# A nanobody against a phage ABA sandwich domain

A phenylalanine at the end of a helix was the most distinctive residue of this site, with side chains from all three loops of the starting nanobody gathered around it. The target was a phage ABA sandwich domain-containing protein from Bacillaceae, possibly one domain of a longer chain. All structures and binding verdicts here came from computation, and none from experiment.

Target sequence: MNKKDRIVREILGWKEHGKNCWYDVEKDAFVHESYFLPEKFMEHAMVIVKKLEMFGVKYRTNGVSIVCFDNAVGTGATLPEAITDAAYALIEDYYSVAENRS

Starting nanobody: QVQLQESGGGLVQPGGSLRLSCSASGSTISLYIMGWYRQALGKQRELVANIGRGGNTYYIDSVKGRFTISRDNAKNMVYLQMNSLKPEDTAVYFCNARLLPLTSSGDEYNYWGQGTQVTVSS

Here is the predicted structure of the unmutated complex.
């Protein structure tokens, strides 16, 4: 499972729907994976940021290449890439904590 | 496994105040996103407020300026101070603990309390 798929499942809560398609339960809408490119488009990356902020996750950035979601750090050549990388790092932090507490 | 128990609900007149408490056991809440949700009769459960691990808060528009969520990790407690209550705030209020915002992986590490009734009427 690639990084985008993890973010879509674990942060956005979208459900798998057939091949290469997701169902956004909150909007009651279907999203083909080619329509959501958060590493490429800032508008798509901001969907991730706004969802995390709804759950009290603090977004910080140097505006270019480094993003933090709370203490999870991501980097990239562009801001959208850094946002996506940081979101994945946050998910990895979650599973590390869950395994250590089980 | 986190067990959550709400308290502090009751009957109050419009304009009044209530403070809800959520006591957690089974694990520390320090690494959880904590939240309050509410469900009015005949409606779906809706988010009221969230507070993150670092203390950042989020409120839905209808409660901003009136409600305050807080957490005390040392006591394993979460609170919702509700001021200027309106009849529209009448609902069962649920405490929630989750490690991730939303997950499709079977809702692991997403825990709910039993709820406490808040009724606002004259």
């Amino acid at each position: 499972m690639n990084k985008k798929d993890r973010i879509v499942r674990e942060i956005l809560g979208w459900k798998e729907h057939g091949k290469n398609c997701w169902y956004d339960v909150e909007k009651d809408a279907f999203v083909h994976e080619s329509y959501f490119l958060p590493e490429k488009f800032m508008e798509h990356a901001m969907v991730i940021v706004k969802k995390l902020e709804m759950f009290g996750v603090k977004y910080r950035t140097n505006g270019v290449s480094i993003v933090c979601f709370d203490n999870a750090v991501g980097t990239g050549a562009t801001l959208p890439e850094a946002i996506t990388d940081a979101a994945y790092a946050l998910i990895e932090d979650y599973y590390s904590v869950a395994e250590n507490r089980s | 496994q986190v067990q959550l128990q709400e308290s502090g609900g009751g009957l109050v007149q419009p304009g009044g105040s209530l403070r809800l408490s959520c006591s957690a056991s089974g694990s520390t809440i320090s690494l959880y996103i904590m939240g309050w949700y509410r469900q009015a009769l005949g409606k779906q459960r809706e988010l009221v407020a969230n507070i993150g691990r670092g203390g950042n808060t989020y409120y839905i528009d209808s409660v901003k300026g009136r409600f305050t969520i807080s957490r005390d990790n040392a006591k394993n407690m979460v609170y919702l101070q509700m001021n200027s209550l309106k009849p529209e705030d009448t609902a069962v209020y649920f405490c929630n603990a989750r490690l991730l915002p939303l997950t499709s992986s079977g809702d692991e590490y997403n825990y709910w309390g039993q709820g406490t009734q808040v009724t606002v009427s004259s």

Residues were numbered sequentially along each chain, without an antibody numbering scheme. Every replacement was made in the nanobody, and each mutant was compared with the template, the best design up to that point. The template changed only where stated.

## The CDR2 and CDR3 flanks

Tyr58→Glu with Ser104→Gly caused a large predicted loss. In the template, Tyr58 of CDR2 lay against the target's Met54, and Ser104 of CDR3 against its Lys15. The mutant could not be placed with confidence. Glutamate would be a poor partner for methionine and glycine might loosen the loop, but the two effects could not be separated.

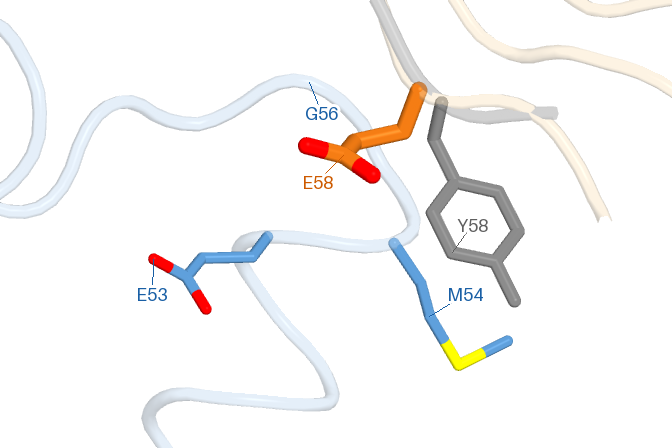
Tyr58→Glu beside target Glu53, Met54 and Gly56, with the old side chain gray, the new one orange and target residues blue. Dashes in these pictures mark polar contacts in a single prediction; some don't hold up in repeat predictions, and the text doesn't count them.

Arg53→Lys and Tyr109→Trp left predicted affinity about level. In CDR2, Arg53 had formed a salt bridge with target Asp93, whereas lysine rested on target Tyr94. In CDR3, tryptophan kept the tyrosine's contact with target Ala98 and also reached Tyr95. Either the salt bridge mattered little or the new packing made up for it.

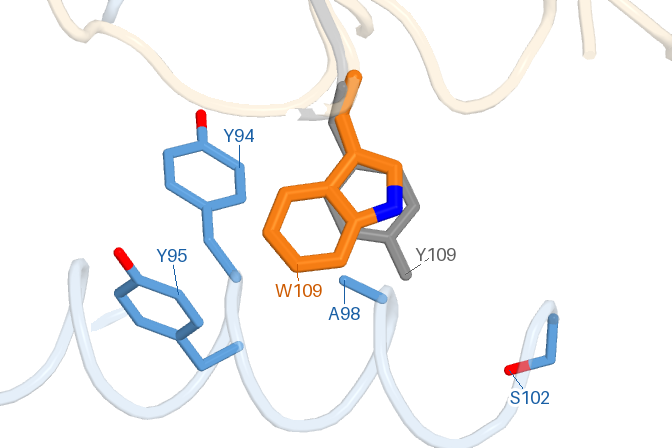
Tyr109→Trp with target Tyr94, Tyr95, Ala98 and Ser102.

Ile33→Ala with Ser104→Leu was predicted to be harmless. Alanine in CDR1 only grazed the target's central phenylalanine, Phe55, on which isoleucine had rested, and Leu104 met target Arg9 and Glu10 instead of Lys15. The pose shifted: binder Leu100 reached Phe55, Pro101 reached Glu10 and Arg53 hydrogen-bonded to target Tyr94, while Tyr109 left target Ala98. This rearrangement may have offset the smaller side chain.

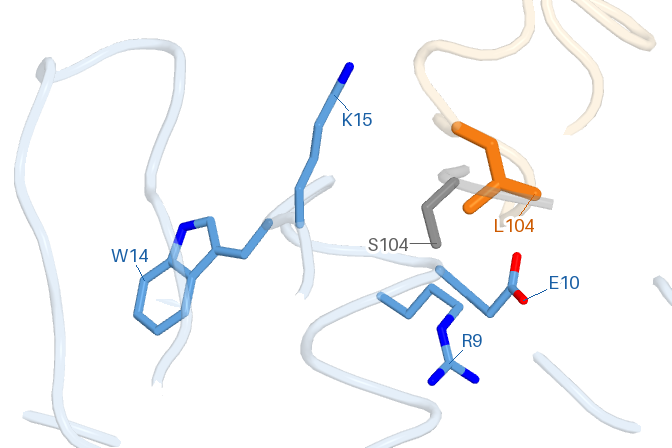
Ser104→Leu with target Arg9, Glu10, Trp14 and Lys15.

With Gly52→Lys and Tyr58→Phe, predicted affinity fell sharply, and no reliable pose emerged. Gly52 of CDR2 had just brushed target Phe55 and Gly56, where a long lysine might not fit. Phenylalanine removed only the hydroxyl from the ring facing target Met54, so crowding seemed the likelier cause, though this was untested.

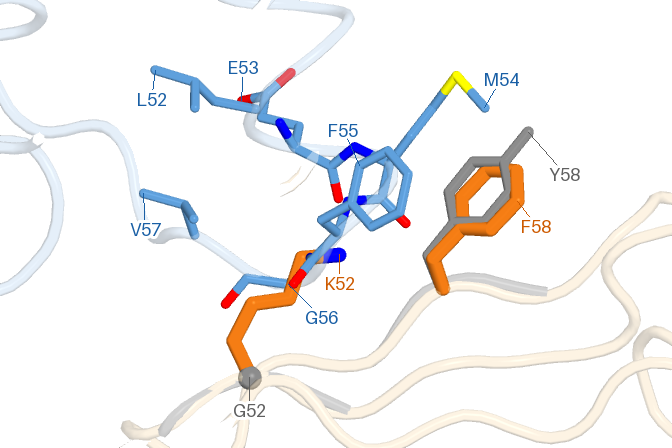
Tyr58→Phe and Gly52→Lys, laid onto the template's pose, near target Met54, Phe55, Gly56 and Val57.

## The C-terminal helix and the Phe55 patch

Leu31→Ile and Asn56→Glu produced a predicted gain, and this mutant became the template. In CDR1, isoleucine kept leucine's contacts with target Val97 and Arg101 and added Ala98, while binder Leu99 reached Tyr95 on the same helix. In CDR2, Glu56 lay against target Gly56 and Lys58 as asparagine had, without a salt bridge. Fuller nonpolar coverage of the helix was a plausible explanation, although neither replacement was tested alone.

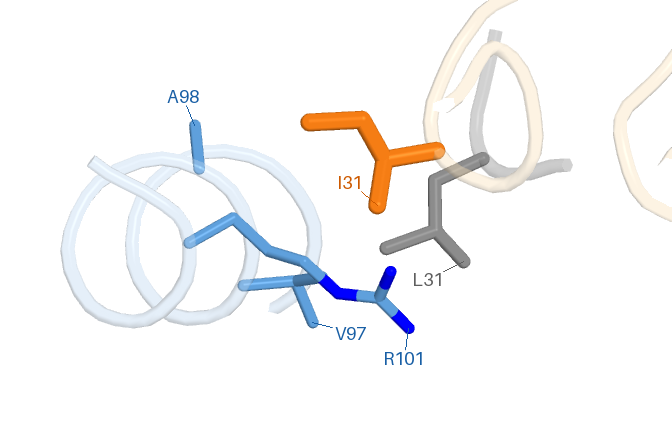
Leu31→Ile with target Val97, Ala98 and Arg101.

The predicted effect of Gly52→Asp with Arg98→Trp was strongly negative. Arg98 of CDR3 had leaned on target Phe55, close to Gly52, and the mutant's pose was too uncertain to interpret. A carboxylate beside this nonpolar ring, or a bulky indole in place of a flexible arginine, could each have disturbed the fit.

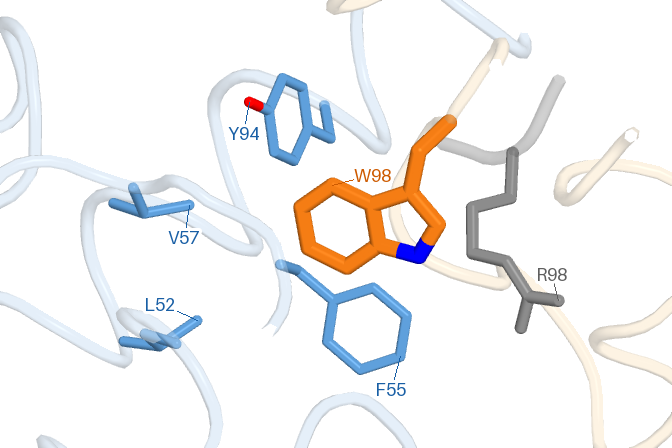
Arg98→Trp with target Leu52, Phe55, Val57 and Tyr94.

Predicted affinity also decreased steeply with Ile33→Val and Gly52→Tyr. Ile33 had touched target Phe55 and Tyr94, but the mutant gave no trustworthy pose. Since even alanine had been tolerated at position 33 in an earlier setting, suspicion fell on the large ring at position 52.

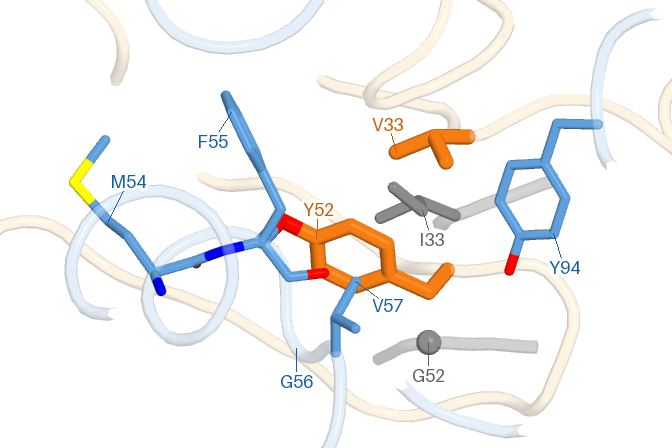
Gly52→Tyr and Ile33→Val with target Met54, Phe55, Gly56, Val57 and Tyr94.

Leu99→Trp with Tyr109→Ile was predicted to be harmful. Tryptophan covered the same target residues as leucine, namely Tyr94, Tyr95 and Ala98, while Ile109 lost the tyrosine's hold on Tyr95 and Ala98. Binder Pro101 and Leu102 picked up target Tyr94 and Ile11, respectively. The extra bulk at 99 apparently bought nothing, and position 109 no longer offered the helix a partner.

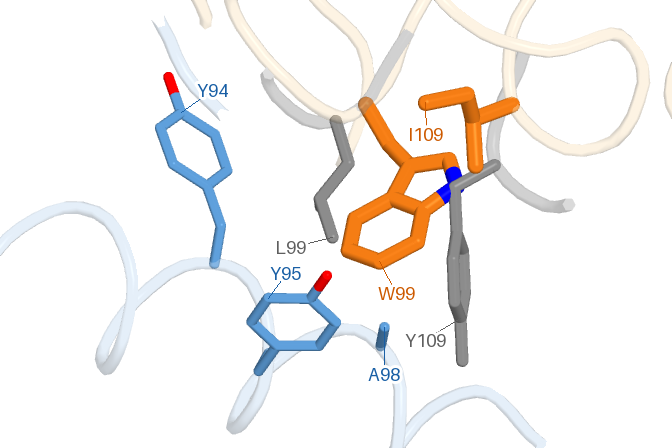
Leu99→Trp and Tyr109→Ile with target Tyr94, Tyr95 and Ala98.

Thr28→Ser and Gly52→Ala brought a large predicted loss. Both threonine and serine in CDR1 scarcely reached target Arg101, and Ala52 now pressed on target Gly56. These modest contact changes did not explain so large a drop. However, every mutant lacking Gly52 had fared badly, suggesting that the position needed either glycine's small size or its backbone freedom.

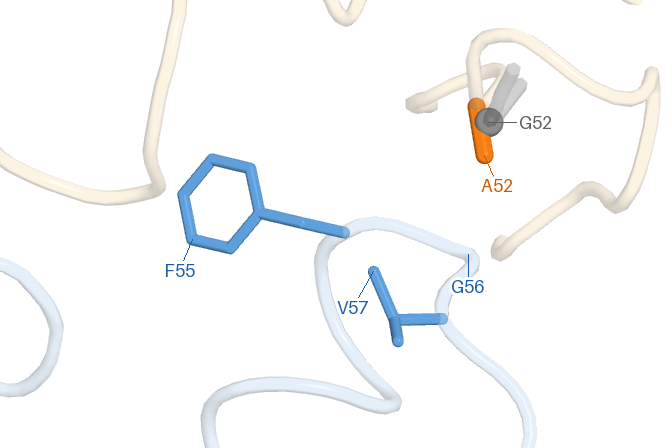
Gly52→Ala with target Phe55, Gly56 and Val57.

## The nonpolar core and its borders

Leu99→Arg with Pro101→Glu made predicted affinity fall steeply. Leu99 had covered the C-terminal helix, and Pro101 had nestled among target Ile11, Lys51, Leu52 and Phe55. No dependable pose was found. Charged groups in these largely nonpolar surroundings would be costly to strip of water, and removing proline might also have relaxed CDR3.

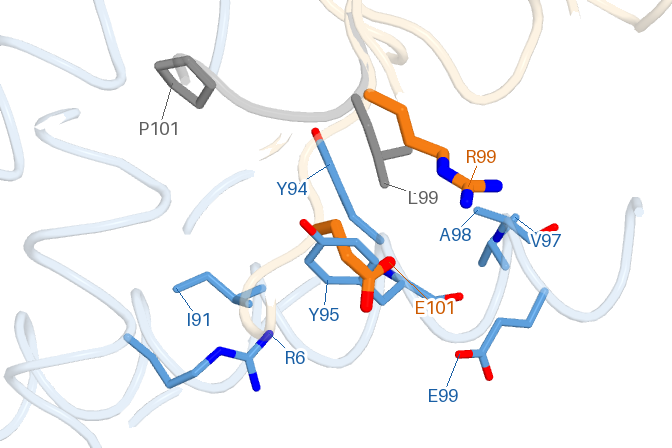
Pro101→Glu and Leu99→Arg, laid onto the template's pose, near target Ile91, Tyr94, Tyr95, Val97 and Ala98.

For Asn50→Gly with Tyr58→Ser, the predicted effect was strongly negative. Asn50 of CDR2 had hydrogen-bonded to the backbone of target Met54 and touched Phe55, and glycine did neither. Ser58 still met Met54, and framework Leu47 gained contact with both target residues. That probably could not make up for losing a hydrogen bond and an aromatic ring together.

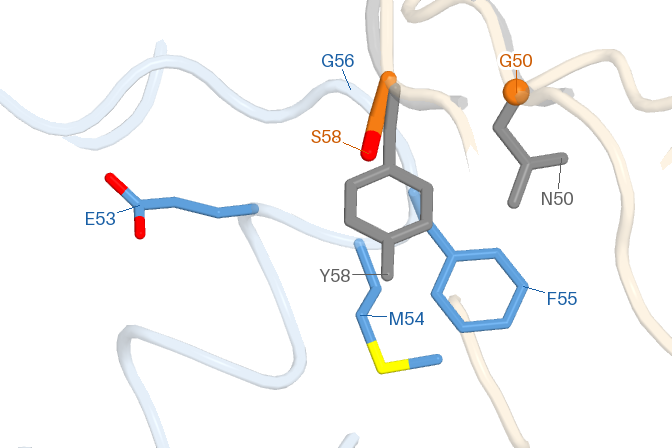
Tyr58→Ser and Asn50→Gly with target Glu53, Met54, Phe55 and Gly56.

Predicted affinity decreased with Leu100→Val and Thr103→Glu in CDR3. Threonine had been marginal, whereas Glu103 formed a salt bridge with target Lys51, made a backbone hydrogen bond with Glu10, and touched Leu12, Gly13 and Phe55. It also came near the like charge of target Glu26. Valine kept target Tyr94 but lost leucine's contacts with Ile91 and Tyr95, and binder Leu99 left both tyrosines, although Pro101 and Leu102 moved onto them. Poorer helix packing or charge repulsion may have outweighed the new bonds.

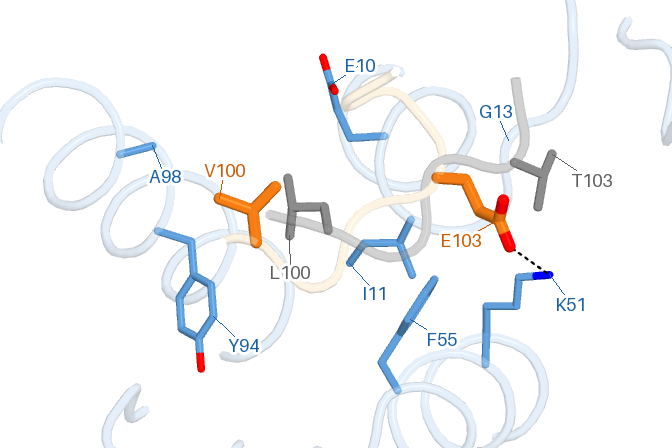
Thr103→Glu and Leu100→Val with target Glu10, Gly13, Lys51, Phe55 and Tyr94.

Ile51→Leu and Ser104→Trp made no appreciable predicted difference. Neither side chain at CDR2 position 51 engaged the target steadily. Tryptophan lay on target Lys15, which serine had only skimmed in this template, so added packing at this edge seemed to be worth little.

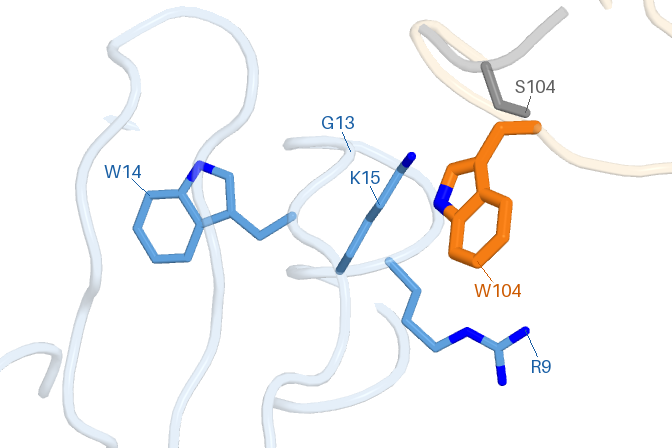
Ser104→Trp with target Arg9, Gly13, Trp14 and Lys15.

Ile31→Asn with Glu56→Asn gave a predicted loss. Asn31 held target Val97 but no longer Ala98 or Arg101, and binder Leu99 lost target Tyr94 and Tyr95, with Pro101 taking up Tyr94. Position 56 kept the same partners, target Gly56 and Lys58. The contacts thus pointed toward the shorter, polar residue at 31 as a poor match for the helix.

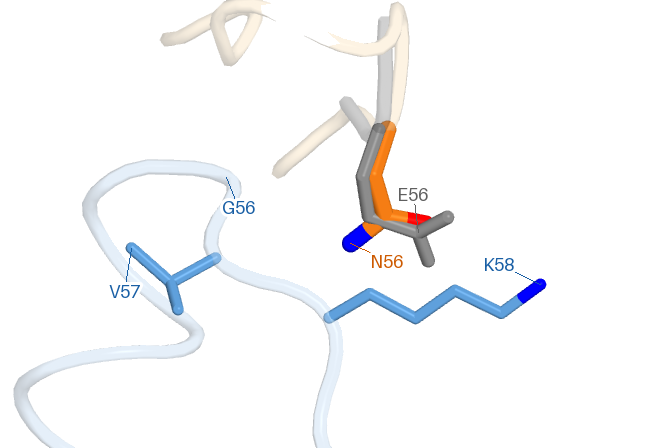
Glu56→Asn with target Gly56, Val57 and Lys58.

Predicted affinity rose with Glu56→Asn and Tyr109→Glu, and both were carried into the new template. Glu109 exchanged packing on target Tyr95 and Ala98 for a salt bridge with target Arg101, while Asn56 touched only Lys58. Binder Arg53 gained target Val97 and Pro101 gained Glu10, but Leu99 lost Tyr95. Because Glu56→Asn had now appeared in both a gain and a loss, the new charge pair was the likelier source of improvement.

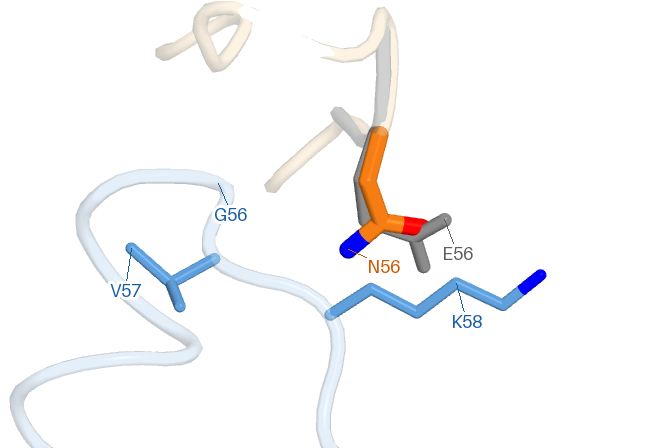
Glu56→Asn beside target Gly56, Val57 and Lys58.

## The CDR3 tip and the N-terminal helix

Leu102→Gly with Asp107→Glu was predicted to be helpful, and the mutant replaced the template. Leu102 had touched target Phe55 and made a backbone-to-backbone hydrogen bond with Glu10. Glycine gave up the packing but bonded to the backbones of both Glu10 and Ile11. Binder Ile31, Leu99 and Leu100 gained target Ala98, Tyr95 and Glu10, respectively, while Arg53 left Val97 and Pro101 left Glu10. Neither acidic residue at 107 made steady contact, so the gain probably came from glycine letting the loop settle against the helix end.

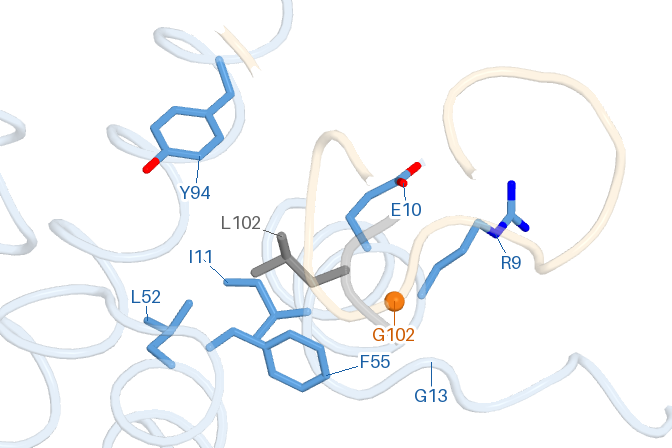
Leu102→Gly with target Glu10, Ile11, Gly13, Phe55 and Tyr94.

A large predicted loss followed Leu99→Val and Gly102→Val. Val102 lay against target Ile11, Leu12, Gly13 and Phe55, but the backbone hydrogen bonds were gone. Val99 touched target Tyr94 instead of Tyr95 and Ala98, and binder Ile31, Leu100 and Pro101 lost Ala98, Ile91 and Ile11, respectively. Branching close to the backbone may have distorted the loop at either position.

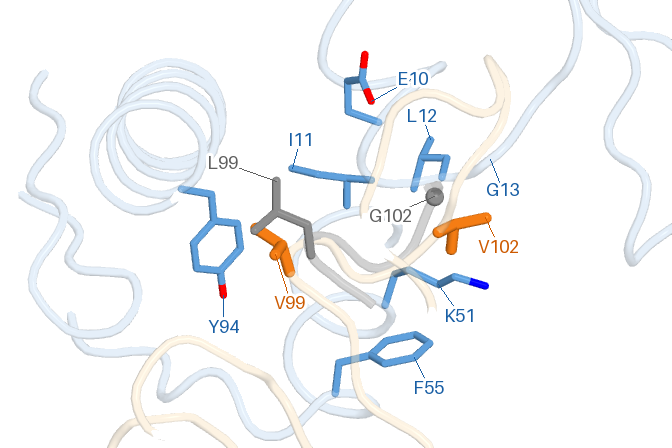
Gly102→Val and Leu99→Val with target Glu10, Ile11, Leu12, Gly13, Phe55 and Tyr94.

Ile33→Phe with Gly102→Lys was predicted to be very harmful. Phe33 kept target Phe55 and added Val57, and binder Thr103 also reached Phe55. Lys102 formed a salt bridge with target Glu10 but lost the backbone bonds, while Ile31, Leu99 and Leu100 lost target Ala98, Tyr95 and Ile91, respectively. Leucine and glycine at 102 had both allowed backbone pairing, whereas valine and lysine had not, suggesting that this pairing mattered more than side-chain contacts.

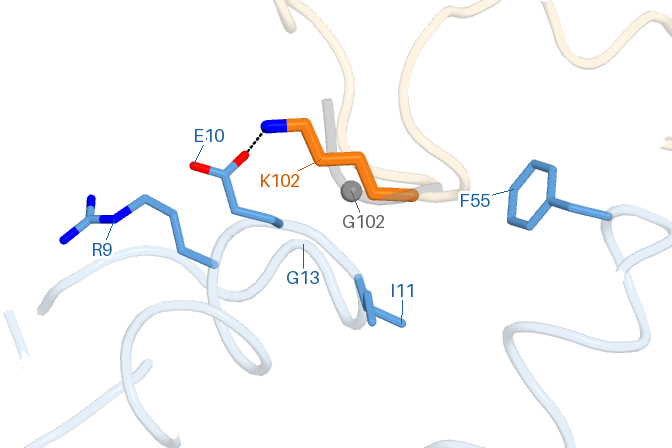
Gly102→Lys with target Arg9, Glu10, Ile11, Gly13 and Phe55.

## The whole interface

The best design carried Leu31→Ile, Leu102→Gly, Asp107→Glu and Tyr109→Glu, with position 56 back to asparagine. Its predicted affinity was far above that of the starting nanobody, and its interface was modelled with confidence. The Glu109 salt bridge was not among its final contacts, leaving that residue's role uncertain.

Final nanobody: QVQLQESGGGLVQPGGSLRLSCSASGSTISIYIMGWYRQALGKQRELVANIGRGGNTYYIDSVKGRFTISRDNAKNMVYLQMNSLKPEDTAVYFCNARLLPGTSSGEEENYWGQGTQVTVSS

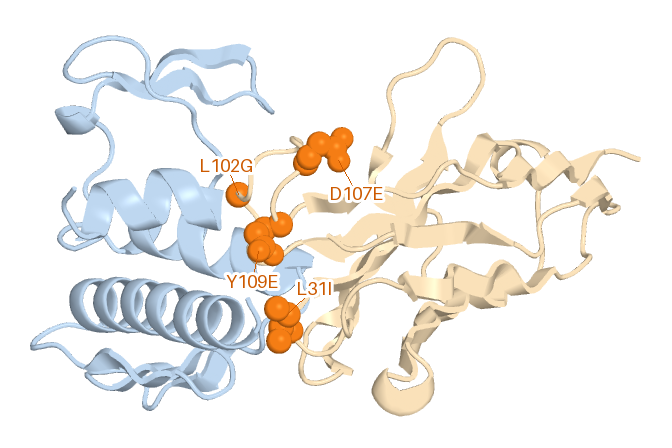
The final complex, with the target pale blue, the nanobody pale orange and side chains that differ from the start as orange spheres.

Because replacements came in pairs, preferences at single positions remained inferences. Around target Met54 and Phe55, the predictions favored keeping the binder's Asn50 for its hydrogen bond, with Ile33, Tyr58, Arg98 and Pro101 for packing. Along the target helix from Ile91 to Arg101, they favored aliphatic side chains, namely isoleucine at binder position 31 and leucine at 99 and 100, and possibly glutamate at 109. Against target Glu10 and Ile11, they favored backbone hydrogen bonds from a glycine at 102.

The predictions argued against any side chain at binder position 52, new charges at 99 and 101, and shorter or polar residues on the C-terminal helix at 31, 99 and 100. They also argued against trading the backbone pairing at 102 for side-chain contacts, even a salt bridge.